The target was a bacterial OsmC-like protein. Its binding site spanned several helices and nearby loops, with hydrophobic patches set among charged and polar side chains.

Target sequence: MTSSSTKNMVNGINIEQSFVIQKQIREDREGEIAKPKYQTTVTWNDGYHTTANVTDGQTVTGDEPPRYGGGGMGLSPQDLLLTAVGHCLTASYIGGLSAARINVKSLKLHVSGRVNFGVAYAVETGYPGFEDINVVVEIETDVPQEEVTALLEKLKATAPIPDTIMRPVPVNIEIRHPSK

The starting design was a helical minibinder of 94 residues: SRKRREAQRLIYELYRLLEFADNNGLSQDTINEARDVSGQIMDLLVQLRDHRIASEINVIQAYLAGGDPSKSSQDEVRSLRKRAKRIIKKFEGQ

Folding the sequences together gives this model.
Amino acid sequence: MTSSSTKNMVNGINIEQSFVIQKQIREDREGEIAKPKYQTTVTWNDGYHTTANVTDGQTVTGDEPPRYGGGGMGLSPQDLLLTAVGHCLTASYIGGLSAARINVKSLKLHVSGRVNFGVAYAVETGYPGFEDINVVVEIETDVPQEEVTALLEKLKATAPIPDTIMRPVPVNIEIRHPSK
Amino acid sequence: SRKRREAQRLIYELYRLLEFADNNGLSQDTINEARDVSGQIMDLLVQLRDHRIASEINVIQAYLAGGDPSKSSQDEVRSLRKRAKRIIKKFEGQ
Repeated sequence: MTSSSTKNMVNGINIEQSFVIQKQIREDREGEIAKPKYQTTVTWNDGYHTTANVTDGQTVTGDEPPRYGGGGMGLSPQDLLLTAVGHCLTASYIGGLSAARINVKSLKLHVSGRVNFGVAYAVETGYPGFEDINVVVEIETDVPQEEVTALLEKLKATAPIPDTIMRPVPVNIEIRHPSK
Repeated sequence: SRKRREAQRLIYELYRLLEFADNNGLSQDTINEARDVSGQIMDLLVQLRDHRIASEINVIQAYLAGGDPSKSSQDEVRSLRKRAKRIIKKFEGQ
């Protein structure tokens, strides 16, 4: 571990590998690396309790809080969406900062948003989604704050989950009824 | 080596593109060309295993990734030009 692999580790990320992956993406004719497909299966159990099965046997438990009629056995869809935003931005930030050889002492994202359940419960008309999503980034590095802020603004622009939310991305639903 | 000489030529070309943009304003054509040139540089640096210079080029790539000249200030373009000049000096010193 005293070789080039140790010298390539920044914030726990192998940045040489990051540049190799960038090259592989540029060379990718079939889209296996550049355009991966993500899938999950969400199975209803009882009440609002669900189980999501993800790649390699990992699972996520969903539910609603008791004040909205759930069992509190898992995360609400709102919690999961905000978490996905936070995870994606964190990955984009730490990946880009590490590639630039900027050492990060601490990084924390506070993600919040407001939902109006009046629409979801058919009490009023309007848009049922988040009215906004807000992210506050706490960061401490070995580089002047102005340089970090400028780089973070550029890294945000290529973060997939925030981009997905900020554009009208179609959600296509097909209903199938299992036959006998 | 041939790869090293090619990388040097392309890094100089990237600098010239950013110098042109610093002097004349950043255009979509210049962004597209700079992105293409920087990709070719990165491919060569990966083959040369020059991850220090690759990190420097990656910073320029991050600033160009948005692909919209209206979202880049003149101060940012000048900063990128200066970075490219430093990269030339660092790469020649190896």

All structures and outcomes here were computed, with each effect judged from a predicted interface rather than measured.

In the starting model, the binder's Met42 and Val46 on helix 2 and Ala54 and Asn58 on helix 3 gathered around the target's Phe19. Salt bridges linked the binder's Asp43, Arg49 and Glu76 to the target's Arg26, Glu16 and Lys154, respectively. Each design was built on and compared with the baseline, the best design up to that point, which at first was the starting sequence.

The first design combined His51Ile and Ala54Phe in helix 3, and predicted affinity was far lower. The binder's His51 had hydrogen-bonded to the target's Asn8, while Ala54 had rested against the target's Phe19. The variant could not be placed on the target with confidence. A phenyl ring may have been too large for alanine's space, but the loss could have come from either substitution.

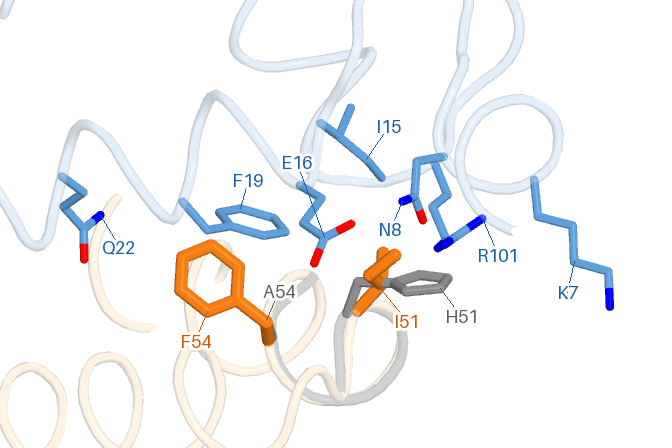
His51Ile and Ala54Phe laid onto the baseline pose, with old side chains in gray, new ones in orange and target residues, including Asn8 and Phe19, in blue. Throughout, dashed lines are the polar contacts of just the one model drawn; a bond that most other predictions lack is treated as absent in the text.

Val46Asn, in helix 2, was predicted to destabilize the complex severely. Valine had nestled against the target's Phe19, Val20 and Lys23, and no reliable binding arrangement emerged without it. Asparagine is similar in size, but its amide needs hydrogen-bond partners that this largely greasy patch probably could not supply.

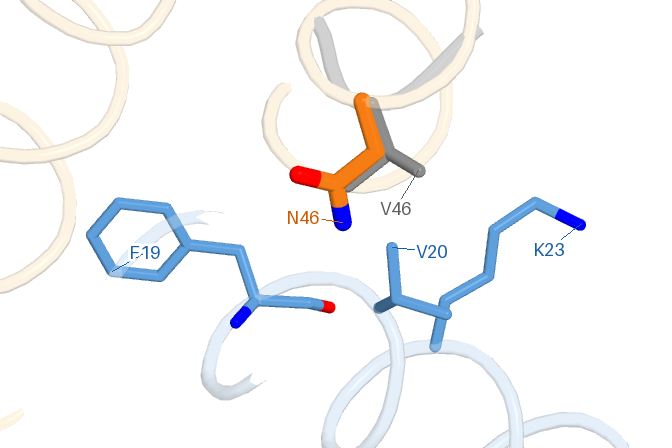
Val46Asn overlaid on the baseline pose beside the target's Phe19, Val20 and Lys23.

With Arg52Met and Glu76Pro, the modelled interface deteriorated sharply. The binder's Arg52 in helix 3 had leaned on the target's Arg101, and Glu76 in helix 4 had paired with the target's Lys154. The new contacts were uncertain. Proline cannot form that salt bridge and tends to disrupt helices, making it a plausible culprit, although it was not tested alone.

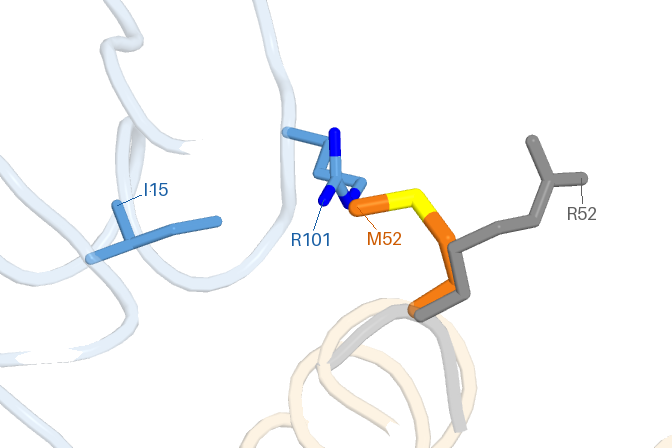
Arg52Met superimposed on the baseline pose near the target's Ile15 and Arg101.

Ser55Trp, in helix 3, was predicted to diminish binding. Serine had hydrogen-bonded to the target's Arg101 and to the backbone of its Ala99. Tryptophan instead lay against the target's Ala99, Ala100, Leu151 and Lys154, and the binder sat differently. The added hydrophobic contact apparently did not make up for the lost hydrogen bonds and altered fit.

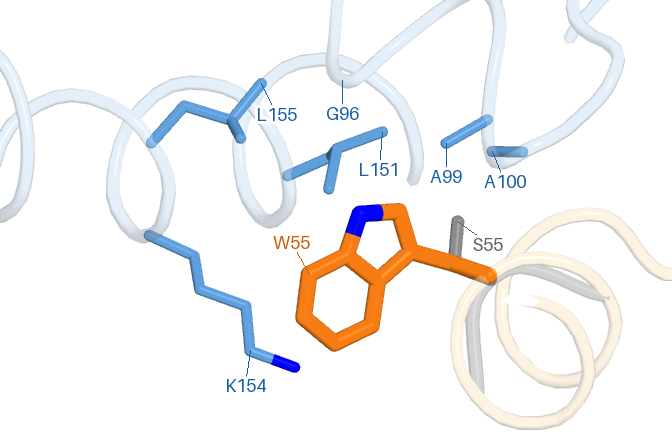
Ser55Trp, with the old binder laid onto the new pose, near the target's Ala99, Ala100, Leu151 and Lys154.

Asp43Glu gave a much lower predicted affinity. The aspartate, on helix 2, had touched the target's Lys23 and formed a salt bridge with its Arg26, whereas the variant had no dependable placement. Glutamate keeps the charge and adds only a methylene group, which suggests that reach and geometry mattered here.

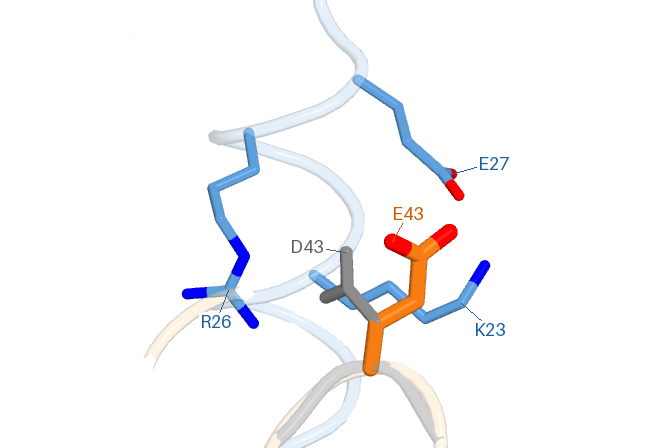
Asp43Glu laid onto the baseline pose with the target's Lys23, Arg26 and Glu27.

Pairing His51Gln with Ala54Val was predicted to destabilize the complex greatly. It was unclear what became of the original contacts with the target's Asn8 and Phe19. Valine is bulkier than alanine and less suited to a helix, while glutamine lacks histidine's ring, so either could have contributed.

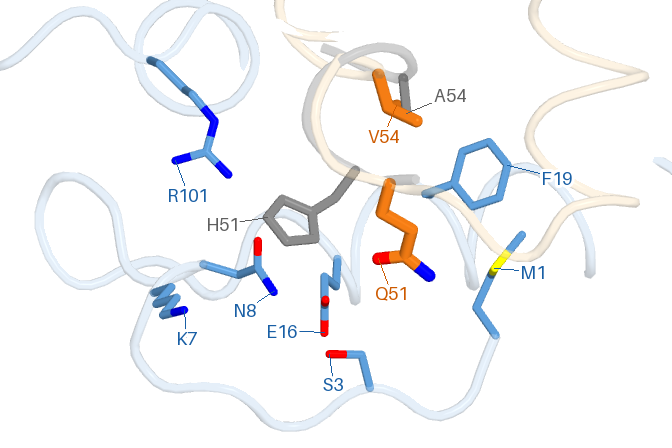
His51Gln and Ala54Val among target residues including Asn8, Glu16 and Phe19.

Arg49Tyr, in the loop between helices 2 and 3, made the modelled interface deteriorate badly. Arginine had formed a salt bridge with the target's Glu16. A neutral tyrosine cannot replace that attraction, which may explain why no convincing complex was found.

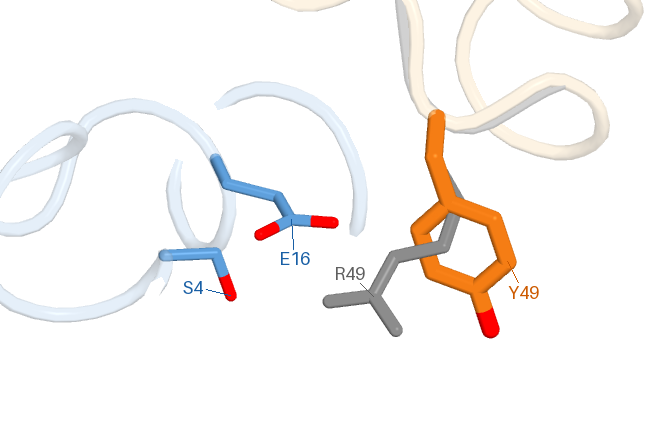
Arg49Tyr overlaid on the baseline pose next to the target's Ser4 and Glu16.

A design carrying Val46Ile and Ser55Val was predicted to diminish binding steeply, and its position on the target was unresolved. Isoleucine added bulk where the binder had met the target's Phe19, Val20 and Lys23. Valine at position 55 removed the hydroxyl suited to hydrogen bonding with the target's Ala99 and Arg101. Crowding and lost polar contacts were both possible causes.

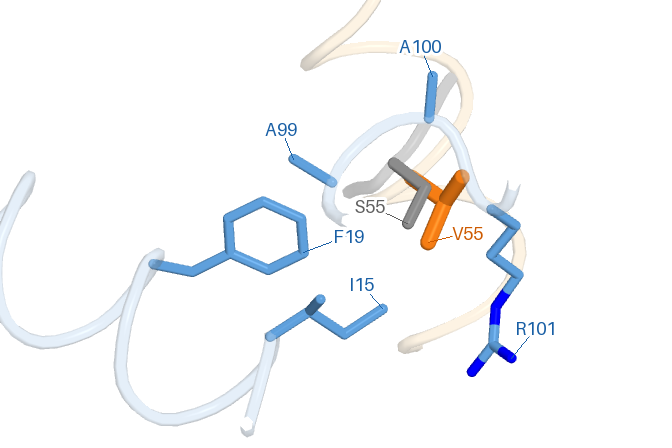
Ser55Val near the target's Phe19, Ala99, Ala100 and Arg101.

For His51Glu together with Ser55Trp, predicted affinity was far lower. Both original side chains had made hydrogen bonds, to the target's Asn8 and to its Ala99 and Arg101, and the model offered no trustworthy replacement contacts. Tryptophan had already been unfavorable alone, and glutamate may have added repulsion from the target's nearby Glu16.

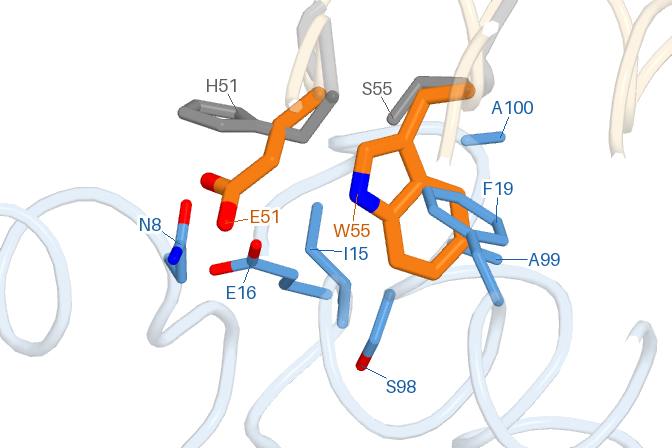
His51Glu and Ser55Trp laid onto the baseline pose near the target's Asn8, Glu16, Phe19 and Ala99.

Ala54Tyr and Ala65Asn together were predicted to destabilize the complex strongly. The binder's Ala54 had sat against the target's Phe19, while Ala65, in a loop, had only grazed the target's Thr158. Crowding by tyrosine seemed the likelier explanation, though the variant's placement was too uncertain to confirm it.

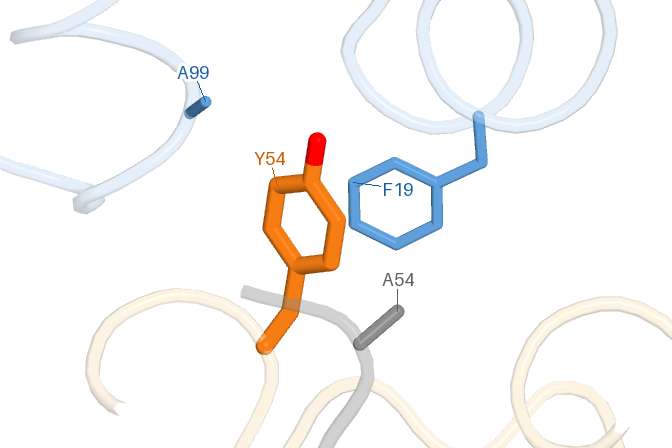
Ala54Tyr with the target's Phe19 and Ala99.

When Gln61Glu was combined with Gln74Arg, the modelled interface deteriorated severely. The binder's Gln61 in helix 3 had hydrogen-bonded to the target's Gln22, whereas Gln74 in helix 4 had no consistent partner. No clear binding mode remained. Glutamate gives up glutamine's ability to donate hydrogen bonds, a possible cause that this pair could not isolate.

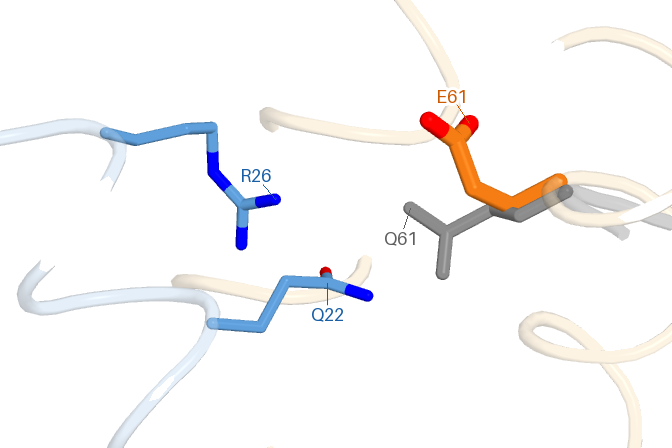
Gln61Glu superimposed on the baseline pose beside the target's Gln22 and Arg26.

His51Gln on its own left predicted affinity much lower, so the starting design remained the baseline. Glutamine could in principle hydrogen-bond to the target's Asn8 as histidine had, yet the binder found no settled position. Offering a polar group at this spot was evidently not enough.

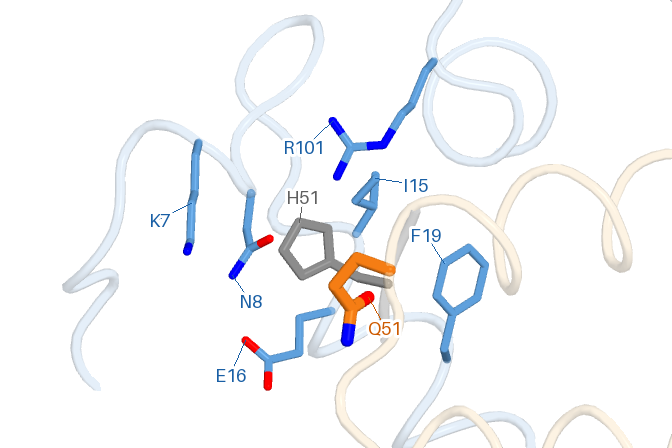
His51Gln surrounded by target residues including Asn8, Glu16 and Phe19.

His51Met was predicted to boost binding greatly, and this design became the baseline. Methionine gave up the hydrogen bond to the target's Asn8 but still touched that residue, and it also reached the target's Glu16 and Phe19. Its flexible, unbranched, nonpolar chain probably extended the hydrophobic cluster around Phe19. Glutamine has a similar length but a polar tip. Isoleucine is nonpolar but branched, and it had only been tried alongside Ala54Phe, so its own effect was unknown.

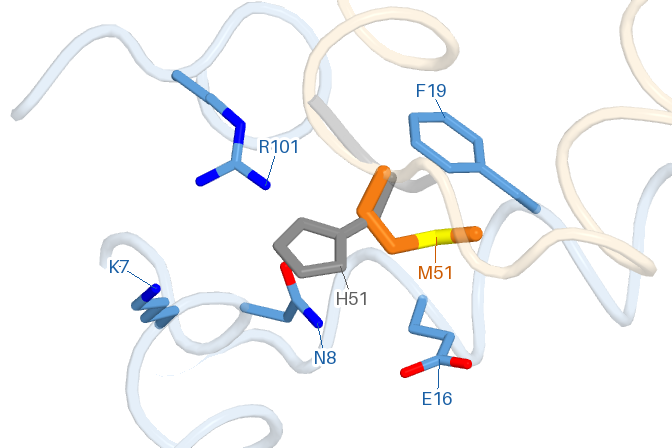
His51Met with the target's Asn8, Glu16 and Phe19.

Adding Arg52Asp and Gly66Glu to that baseline improved the modelled interface, and both were carried forward. The binder's Arg52 had held a positive charge close to the target's Arg101, whereas aspartate formed salt bridges with both Arg101 and Lys7 of the target. In a binder loop, Glu66 settled against the target's Ala157, which glycine had hardly reached. The binder's Ser55 lost its hydrogen bond to Arg101 along the way. Turning repulsion into attraction was an appealing explanation, but the gain belonged to the pair.

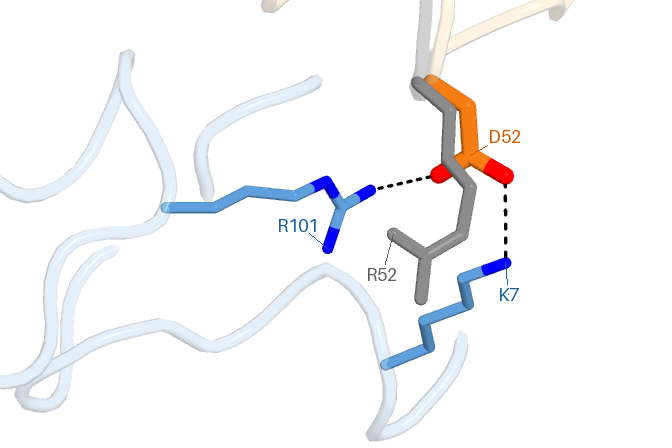
Arg52Asp with the target's Lys7 and Arg101.

Ser38Ala with Asn58Ser left predicted affinity about the same, and neither was kept. Position 38 in helix 2 made no lasting contact with the target in either form. At position 58, serine preserved the contact with the target's Phe19 and added a hydrogen bond to the backbone of its Ala99. The contacts did not explain why that extra bond brought no net gain.

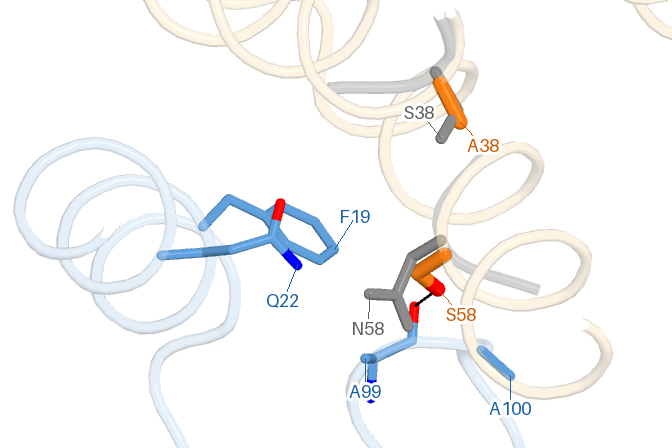
Asn58Ser and Ser38Ala, shown with the target's Phe19, Gln22, Ala99 and Ala100.

With Asn58Tyr and Gln61Met, the complex was predicted to be about as stable as before, so the baseline stood. Tyrosine kept touching the target's Phe19 and spread onto its Gly96, Ala99 and Ala100. Methionine lost glutamine's hydrogen bond to the target's Gln22 and only brushed that residue and Arg26. Elsewhere, the binder's Met42 gained contact with the target's Arg26, and its Ser55 recovered the hydrogen bond to the target's Arg101. Gains and losses may have cancelled.

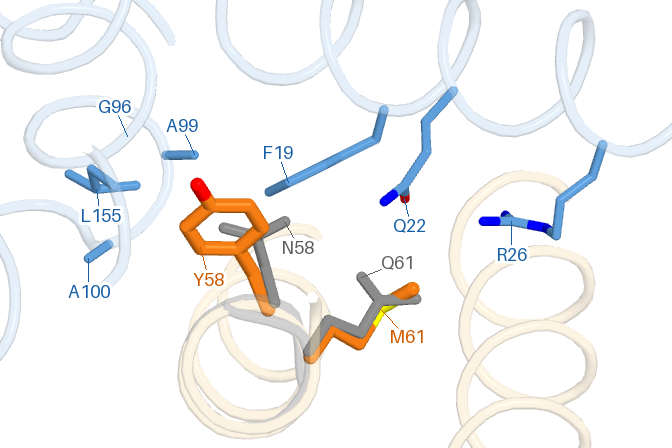
Asn58Tyr and Gln61Met among target residues including Phe19, Gln22, Arg26 and Ala99.

The best design overall carried His51Met, Arg52Asp and Gly66Glu, and its predicted affinity was far higher than that of the start.

Final sequence: SRKRREAQRLIYELYRLLEFADNNGLSQDTINEARDVSGQIMDLLVQLRDMDIASEINVIQAYLAEGDPSKSSQDEVRSLRKRAKRIIKKFEGQ

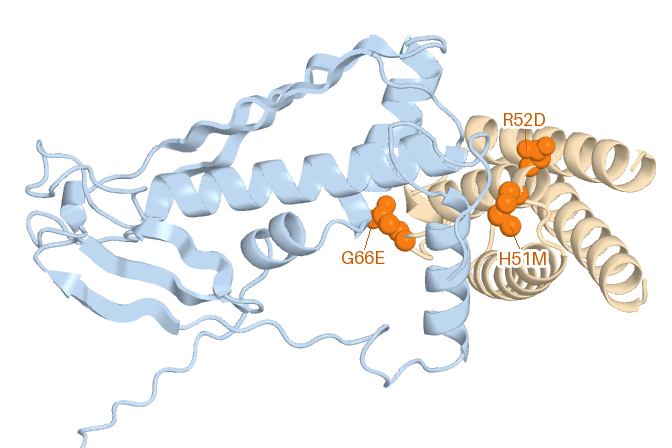
The whole final complex, with the target in pale blue, the binder in pale orange and the His51Met, Arg52Asp and Gly66Glu side chains as orange spheres.

Taken together, the predictions favored a binder that enclosed the target's Phe19 with closely fitting, mostly nonpolar side chains: Met42, Val46, a small Ala54 and a flexible Met51, the only substitution shown to help by itself. Binder position 58 was more permissive, accepting serine or tyrosine in paired substitutions.

Around that center, the models favored complementary charges, with the binder's Asp43 facing the target's Arg26, Arg49 facing Glu16, Asp52 facing Lys7 and Arg101, and Glu76 facing Lys154. The best design also kept hydrogen bonds from its Ser55 and Gln61 to the target's Ala99 backbone and Gln22, while its Val59, Tyr63 and Glu66 covered the target's Ala100, Ala150 and Ala157.

The clearest things to avoid, according to the predictions, were a polar amide at binder position 46 or 51, a longer acid at 43, tyrosine in place of the positive charge at 49 and a bulky tryptophan at 55. Larger residues at 54 and proline in helix 4 also looked unfavorable, though they were only seen alongside other substitutions.